Target sequence: MFKKKLLSAIKKSFFIGFSAFLFGTGSSILAPRTSASPGFFEYQWDPEPGYKRLKYYQSSSERNERSTYYFFLRGKDRKEDIKKLTIAIPDYFKATIKTKKLNLCKVKVGGYTERTRCLENIPSLIEVNDKQTIIDIFPEKPIPFNKDNYAVVMKIFNPRKRGMFQFRALSQNADEIPISTYLGTWNIDVQ

Starting nanobody sequence: QVQLQESGGGLVQAGGSLRLSCAASGFIFIPDQYGWYRQAPGKEREFVAAITSEGEPGYADSVKGRFTISRDNAKNTVYLQMNSLKPEDTAVYYCAAFIFGKDTFLDYWGQGTQVTVSS

Predicted structure:
Amino acid sequence: MFKKKLLSAIKKSFFIGFSAFLFGTGSSILAPRTSASPGFFEYQWDPEPGYKRLKYYQSSSERNERSTYYFFLRGKDRKEDIKKLTIAIPDYFKATIKTKKLNLCKVKVGGYTERTRCLENIPSLIEVNDKQTIIDIFPEKPIPFNKDNYAVVMKIFNPRKRGMFQFRALSQNADEIPISTYLGTWNIDVQ
Amino acid sequence: QVQLQESGGGLVQAGGSLRLSCAASGFIFIPDQYGWYRQAPGKEREFVAAITSEGEPGYADSVKGRFTISRDNAKNTVYLQMNSLKPEDTAVYYCAAFIFGKDTFLDYWGQGTQVTVSS
């Protein structure tokens, strides 16, 4: 039964892996020419035009530590129903990502008085590619365009290396021929 | 080196039309998708329109019936015809190109072009 739903993923076998250098994708490796010297480090982290920063929660920012991540897709982050979510992960984010350690939730976004928590698990097919650089999430029902907050929940050990890691999000709408739309980027800090 | 350069922005009266162009250079392969996005002052960037390598378009609900996306693969150029413009369409418009790979996706962005719709 579930394998038949994968066959409706039309033409996705066209996936041909181009490993173009990630240097120019979503990040400004080509640093802007106009910055003064005090902005040199900000320069590496400044968003490109069209960049949208997505909010996340991590239980630990420490390298090599266990951490639970909530990659938020808040009501204001969505402009249409989401039939498929794709997360691209930098290949230098060296962590073991297991499908059974991933789920999609409707969430309470935490604050001073309450912790971030999953309110309702959203049944989904979740796939991680062999290189652990792509997570594909297929909710059984599209994530609705409404005011509710959702998150991808990921439980991992943080990578050994410190750094900023840009997790980029694409969504596919529910149209007959799906269009992929950039949702935004979670800038993950590992210390 | 990949570059996207937008042109055709400017000031136009409500009800008017503009045509944006995005010239792409430096791609080894034809991008799987081009898109137009916009960002108004004080707002987050939002999707406007996209077109696949096969020429299939998609539109945000707010622009359906007014905007038309097209592409010329021979010139590596994508267009956005904007008709019946409203003050709410005032924004910086960004061209984007996407390559969907097995192990990642690549996104390329232009610098943006200002569109201002006066009432």
């Amino acid at each position: 039964m579930f394998k038949k739903k994968l066959l409706s993923a039309i033409k996705k076998s066209f996936f041909i892996g181009f490993s173009a250098f990630l240097f120019g994708t979503g990040s400004s490796i080509l640093a802007p020419r106009t910055s003064a010297s005090p902005g040199f480090f900000e320069y590496q982290w400044d968003p490109e035009p069209g960049y949208k920063r997505l909010k996340y929660y991590q239980s630990s920012s420490e390298r090599n530590e266990r951490s639970t991540y909530y990659f938020f897709l808040r009501g204001k982050d969505r402009k249409e129903d989401i039939k498929k979510l794709t997360i691209a992960i930098p290949d230098y984010f060296k962590a073991t990502i297991k499908t059974k350690k991933l789920n999609l939730c409707k969430v309470k976004v935490g604050g001073y008085t309450e912790r971030t928590r999953c309110l309702e698990n959203i049944p989904s097919l979740i796939e991680v590619n062999d290189k652990q650089t792509i997570i594909d999430i297929f909710p059984e029902k599209p994530i609705p365009f409404n005011k509710d907050n959702y998150a991808v929940v990921m439980k991992i050990f943080n990578p050994r290396k410190r750094g900023m890691f840009q997790f980029r999000a694409l969504s596919q709408n529910a149209d007959e021929i799906p269009i992929s739309t950039y949702l935004g980027t979670w800038n993950i800090d590992v210390q | 080196q990949v570059q996207l350069q937008e042109s055709g922005g400017g000031l136009v009266q409500a009800g008017g039309s503009l045509r944006l162009s995005c010239a792409a250079s430096g791609f080894i392969f034809i991008p799987d998708q081009y898109g137009w996005y916009r960002q108004a002052p004080g707002k987050e960037r939002e999707f406007v329109a996209a077109i696949t390598s096969e020429g299939e378009p998609g539109y945000a609900d707010s622009v359906k019936g007014r905007f038309t996306i097209s592409r010329d693969n021979a010139k590596n150029t994508v267009y956005l015809q904007m008709n019946s413009l409203k003050p709410e369409d005032t924004a910086v418009y960004y061209c984007a190109a996407f390559i969907f790979g097995k192990d990642t996706f690549l996104d390329y962005w232009g610098q943006g072009t200002q569109v201002t719709v006066s009432s």

The target was a DUF2808 domain-containing protein from Prochlorococcus. Its site centred on the strand residues Arg168, Leu170, Thr181 and Tyr182, with loops around Lys131 and Ile179. The binder's CDR3 engaged target Lys131, Arg168 and Leu170, its CDR1 reached Ser180, and its framework lay against Ile179, Thr181, Tyr182 and the loop around Lys52. Numbering is sequential along each chain, without an antibody scheme.

Nothing was measured in a laboratory: structures and outcomes all came from computational prediction. Each step was compared with the best design up to that point, called the parent sequence.

## Step 1: Glu56Leu

Glu56Leu in the binder's CDR2 left predicted binding about as it was. The glutamate had rested against target Ile177, whereas leucine only grazed Ile177 and Ile179 in a shifted pose. A hydrophobic side chain brought no evident benefit despite these nonpolar neighbours, and Glu56 stayed.

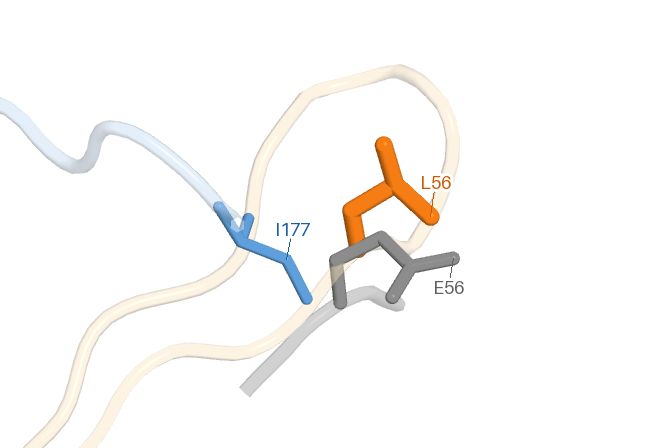
Glu56Leu near target Ile177, with the old side chain in gray, the new one in orange and the target in blue. Throughout, dashed lines are the polar contacts of just the one model drawn; a bond that most other predictions lack is treated as absent in the text.

## Step 2: Lys102Leu

With Lys102Leu applied in CDR3, predicted binding was sharply reduced. The lysine had only brushed target Phe15, Ile16, Gly17, Asn129 and Ile134, yet the leucine variant could not be placed reliably. Such light contacts did not explain so large a loss. Lys102 was retained.

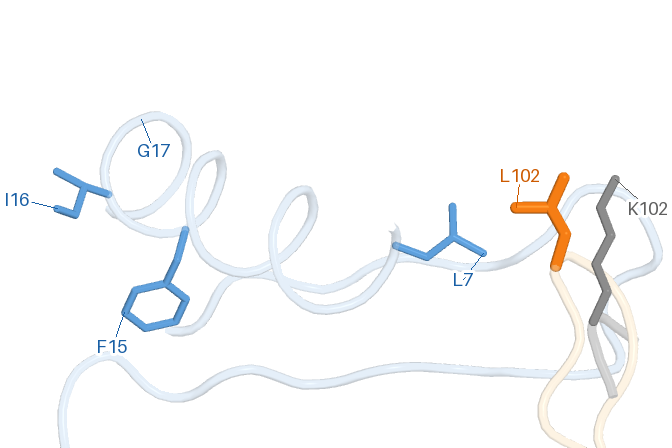
Lys102Leu with target Leu7, Phe15, Ile16 and Gly17.

## Step 3: Phe100Trp

In the predictions, Phe100Trp in CDR3 appeared to compromise binding severely. Phenylalanine had sat against target Leu170 and Ser180, and tryptophan gave no dependable complex. The larger indole may not have fitted a space that suited a single ring, and the parent sequence stood.

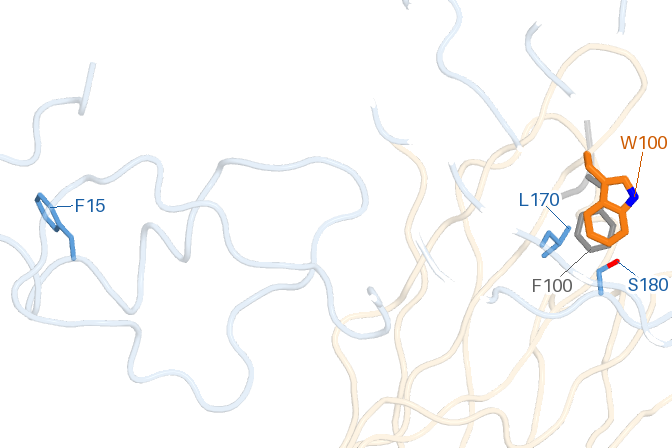
Phe100Trp with target Phe15, Leu170 and Ser180.

## Step 4: Thr104Met

The binder with Thr104Met in CDR3 was expected to bind far less avidly than the parent sequence. Threonine had formed a hydrogen bond with target Arg168, while the variant had no trustworthy binding mode and was dropped. Methionine is longer and lacks a hydroxyl, so it may have been a poor partner for that arginine.

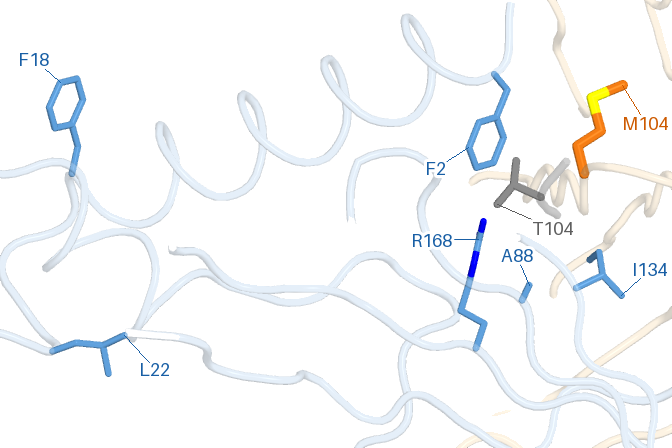
Thr104Met with target residues including Ala88, Ile134 and Arg168.

## Step 5: Gln33Arg

Gln33Arg in the binder's CDR1 greatly weakened modelled binding. Glutamine had lain against target Ser180 and hydrogen-bonded to its backbone, but no reliable arrangement emerged with arginine. A longer, charged side chain plausibly could not reproduce the amide's fit, and Gln33 was kept.

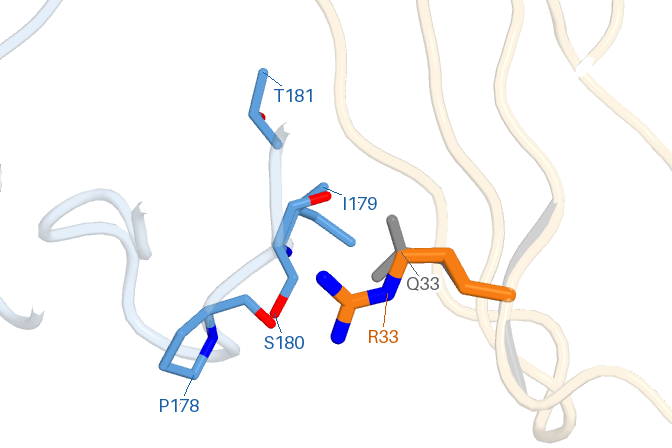
Gln33Arg, with the variant laid onto the earlier design's pose, beside target Pro178, Ile179, Ser180 and Thr181.

## Step 6: Pro57Ala and Gly101Thr

With Pro57Ala in CDR2 and Gly101Thr in CDR3 applied together, predicted binding was enhanced. Binder position 57 exchanged a glancing contact with target Ile179 for one with Ile177. Gly101 had skimmed target Ile16, whereas Thr101 had no consistent partner.

The pose shifted, but no new contact accounted for the gain. Replacing proline or glycine changes the shapes a backbone can adopt, so loop conformation may have been responsible. Neither substitution was tested alone, and both entered the parent sequence.

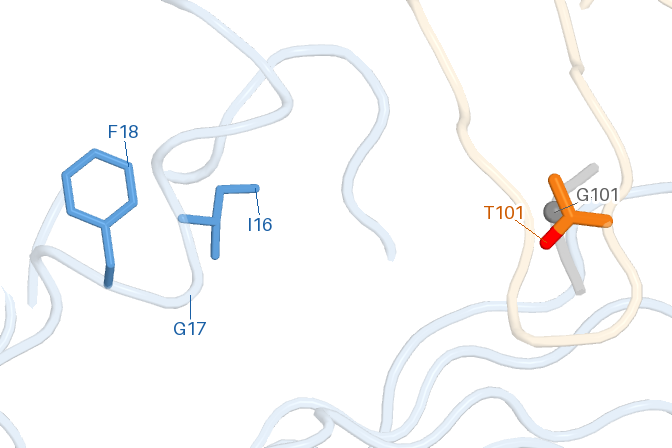
Gly101Thr with target Ile16, Gly17 and Phe18.

## Step 7: Thr104Lys and Phe105Gly

As modelled, Thr104Lys with Phe105Gly in CDR3 appeared to damage binding badly. Both original residues had hydrogen-bonded to target Arg168, Phe105 through its backbone, and Phe105 had also pressed against Ala88, Arg168 and Leu170. The variant could not be positioned with confidence and was discarded. A positive charge near the arginine and the loss of the ring were both plausible causes, which this step could not separate.

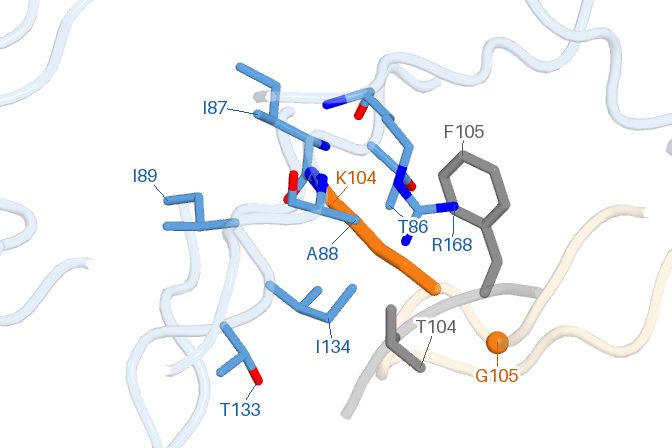
Thr104Lys and Phe105Gly, laid onto the earlier design's pose, with target residues including Ala88, Thr133, Ile134 and Arg168.

## Step 8: Phe105Tyr

The binder with Phe105Tyr was predicted to bind less avidly than the parent sequence. Tyrosine still lay against target Ala88, Arg168 and Leu170, but the backbone hydrogen bond to Arg168 disappeared. In the shifted pose, binder Phe98 lost its packing with target Tyr182, as did binder Phe100 with Leu170. Accommodating the extra hydroxyl may have displaced CDR3, and Phe105 stayed.

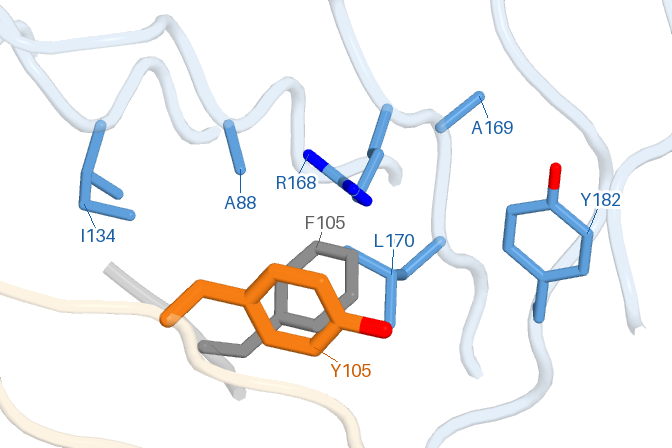
Phe105Tyr with target residues including Ala88, Arg168, Leu170 and Tyr182.

## Step 9: Thr104Tyr

Thr104Tyr in the binder strengthened predicted binding. The hydrogen bond to target Arg168 gave way to packing against target Asp91. As the pose adjusted, binder Gln33 gained contact with target Ile179. Target Lys131 lost its salt bridge with binder Asp103, but also its unfavorable proximity to binder Lys102.

Tyrosine offers a rigid, broad surface with a polar tip, which may have suited this spot as flexible methionine had not. The substitution was carried forward.

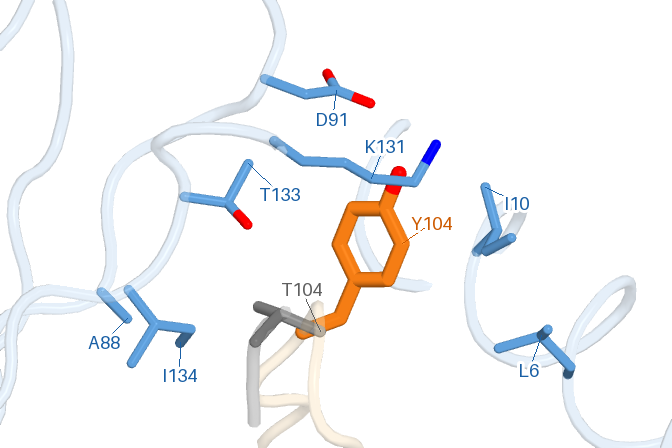
Thr104Tyr with target residues including Asp91, Lys131, Thr133 and Ile134.

## Step 10: Ile28Tyr and Ala50Trp

With Ile28Tyr in CDR1 and Ala50Trp in CDR2, computed binding was heavily reduced. Binder Ile28 had made no lasting contact, while Ala50 had nestled against target Ile179. No credible complex was obtained, and the pair was set aside. Crowding of Ile179 by tryptophan was a reasonable suspicion, although neither substitution was isolated.

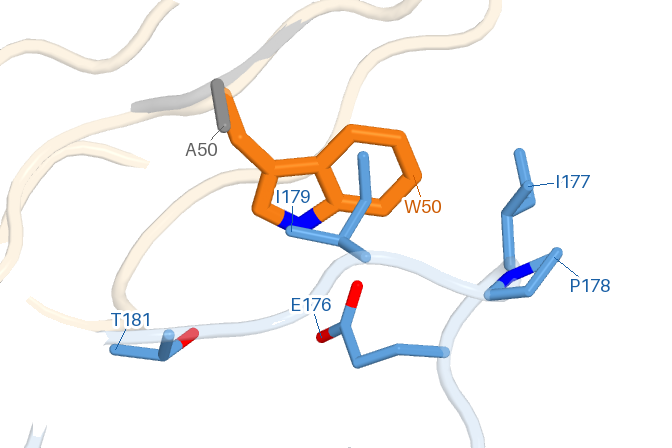
Ala50Trp, laid onto the earlier design's pose, with target Glu176, Ile177, Pro178, Ile179 and Thr181.

## Step 11: Tyr104Ser

According to the calculation, Tyr104Ser appeared to compromise binding severely. Serine gave up the packing against target Asp91 and only grazed Thr133 and Ile134. The shifted pose restored the salt bridge from binder Asp103 to target Lys131 and brought binder Asp107 against Arg168, without making up the loss. A hydroxyl alone seemed insufficient here, and Tyr104 remained.

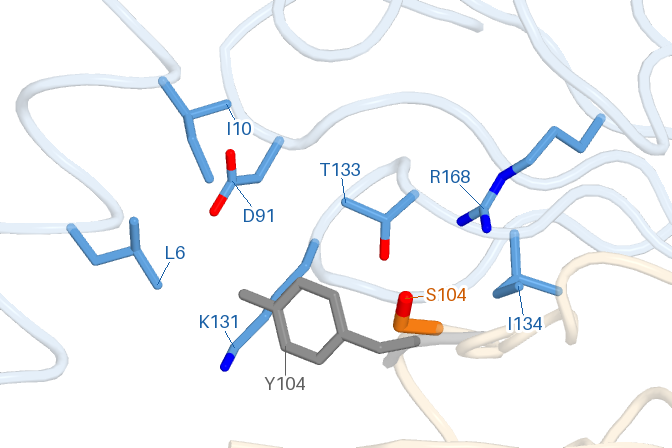
Tyr104Ser with target residues including Asp91, Lys131, Thr133, Ile134 and Arg168.

## Step 12: Glu56Leu

The binder with Glu56Leu, now on the updated background, was expected to bind about as avidly as the parent sequence. Glutamate had lightly touched target Ile177, Pro178 and Ile179, and leucine skimmed the latter two after a change in pose. The position again looked peripheral, and the substitution was not adopted.

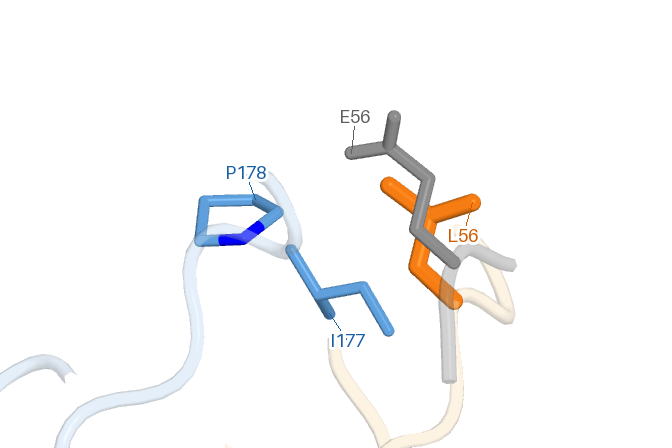
Glu56Leu with target Ile177 and Pro178.

## Step 13: Ile28Thr

Ile28Thr in the binder's CDR1 left modelled binding essentially unchanged. The pose moved, but neither residue held a consistent contact with the target, which probably explained why a smaller, more polar side chain was tolerated. The parent sequence kept Ile28.

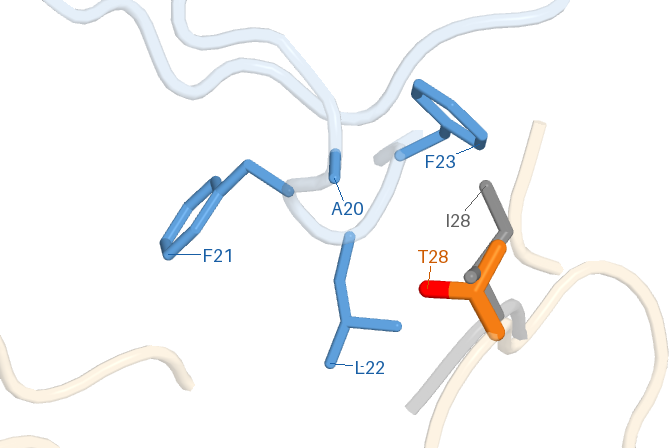
Ile28Thr, with the old binder laid onto the new pose, beside target Ala20, Phe21, Leu22 and Phe23.

## Step 14: Gln33Ser and Tyr108Phe

With Gln33Ser in CDR1 and Tyr108Phe in CDR3 applied, predicted binding fell steeply. Binder Gln33 had leaned on target Ile179 and hydrogen-bonded to the Ser180 backbone, whereas Tyr108 had no regular partner. The variant lacked a reliable pose and was not kept. Serine may have been too short to reach that backbone, though a contribution from Tyr108Phe could not be excluded.

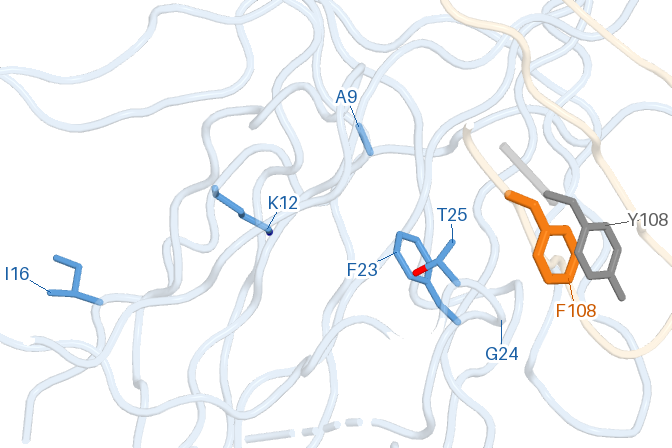
Tyr108Phe with target residues including Lys12, Ile16 and Phe23.

## Step 15: Gln33Leu

In the predictions, Gln33Leu appeared to undermine binding severely. Where glutamine had engaged target Ile179 and the Ser180 backbone, leucine yielded no dependable complex. Leucine is of broadly similar size but its side chain cannot form hydrogen bonds, suggesting that the amide mattered. Gln33 was retained.

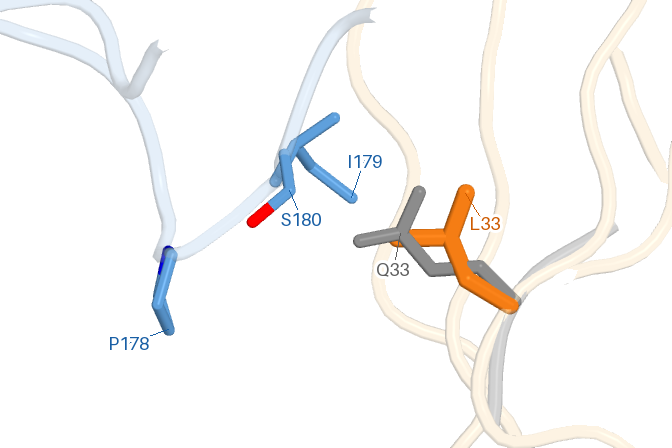
Gln33Leu, laid onto the earlier design's pose, with target Pro178, Ile179 and Ser180.

## Step 16: Gly58His

The binder with Gly58His in CDR2 was predicted to bind far less avidly than the parent sequence. Glycine had scarcely reached target Ile179, while histidine settled against it and hydrogen-bonded to target Glu80. The shifted pose also brought binder Thr52 against Ile179 and binder Asp107 against Arg168.

These added contacts did not explain the loss. The loop may have depended on glycine's small size or backbone freedom, and Gly58 stayed.

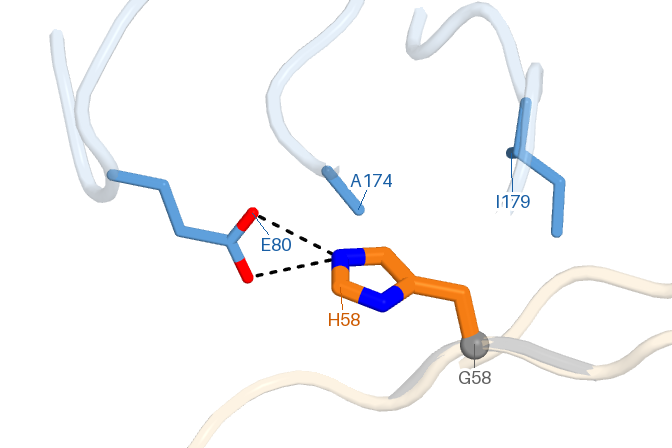
Gly58His, with the old binder laid onto the new pose, beside target Glu80, Ala174 and Ile179.

## Step 17: Tyr34Met

Tyr34Met in the binder's CDR1 strengthened computed binding. The pose shifted, but neither residue made a sustained contact with the target, so direct interactions offered no explanation. Methionine may have altered packing within the nanobody and thereby the presentation of nearby loops. The substitution was carried forward.

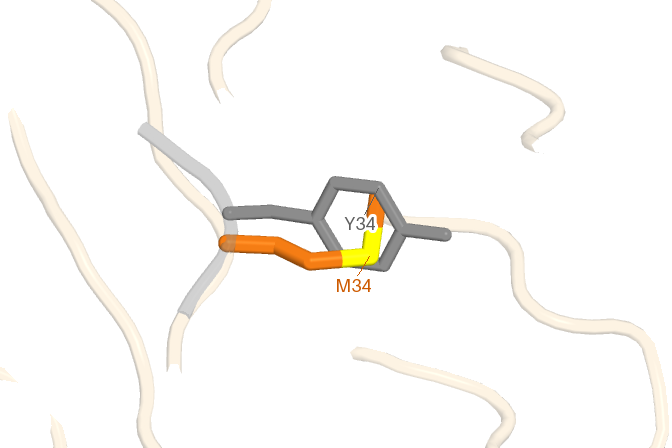
Tyr34Met, with no target residue close enough to be drawn.

## The resulting design

The best design combined Tyr34Met, Pro57Ala, Gly101Thr and Thr104Tyr. It was predicted to bind far better than the starting nanobody, and its interface was modelled with confidence.

Final sequence: QVQLQESGGGLVQAGGSLRLSCAASGFIFIPDQMGWYRQAPGKEREFVAAITSEGEAGYADSVKGRFTISRDNAKNTVYLQMNSLKPEDTAVYYCAAFIFTKDYFLDYWGQGTQVTVSS

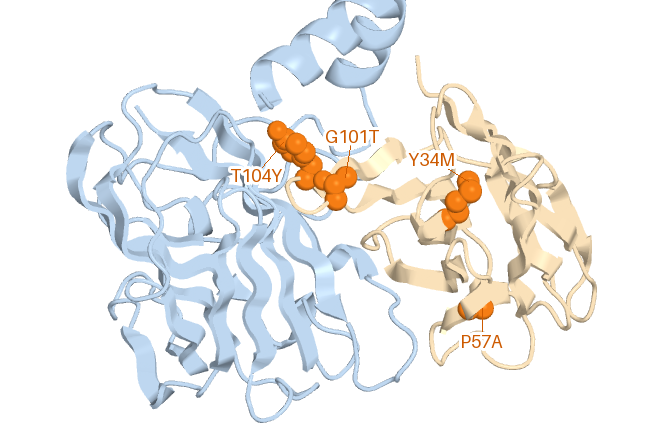
The whole final complex, with the target in pale blue, the binder in pale orange and side chains that differ from the start as orange spheres.

## What the predictions favored

The predictions favored a CDR3 arranged around target Arg168. Binder Phe105 covered Ala88, Arg168 and Leu170 and hydrogen-bonded to the arginine through its backbone, while Asp107 supplied a salt bridge. Phenylalanine was preferred to tyrosine at 105, and to tryptophan at 100 beside target Ser180. At 104, tyrosine against target Asp91 did best, whereas methionine and serine were costly. The backbones of binder Lys102 and Asp103 bonded to target Asn129 and Thr133, respectively.

Along target Ile179 to Tyr182, the favored binder kept glutamine's neutral amide at 33 and small residues at 50 and 58, although the evidence for Ala50 came from a paired substitution. Framework Tyr37, Phe47 and Trp109 lined this stretch with aromatic rings, while binder Glu44 and Arg45 engaged target Lys52 and Gly50. These framework residues, like Asp103 and Asp107, were never varied, so their importance was inferred from contacts alone.

Away from the main contacts, the predictions favored Met34 and the Ala57 and Thr101 pair, and were indifferent to Glu56Leu and Ile28Thr. They argued against replacing Gln33, enlarging Phe100 or Phe105, and assuming that a lightly contacting residue such as Gly58 or Lys102 was free to change.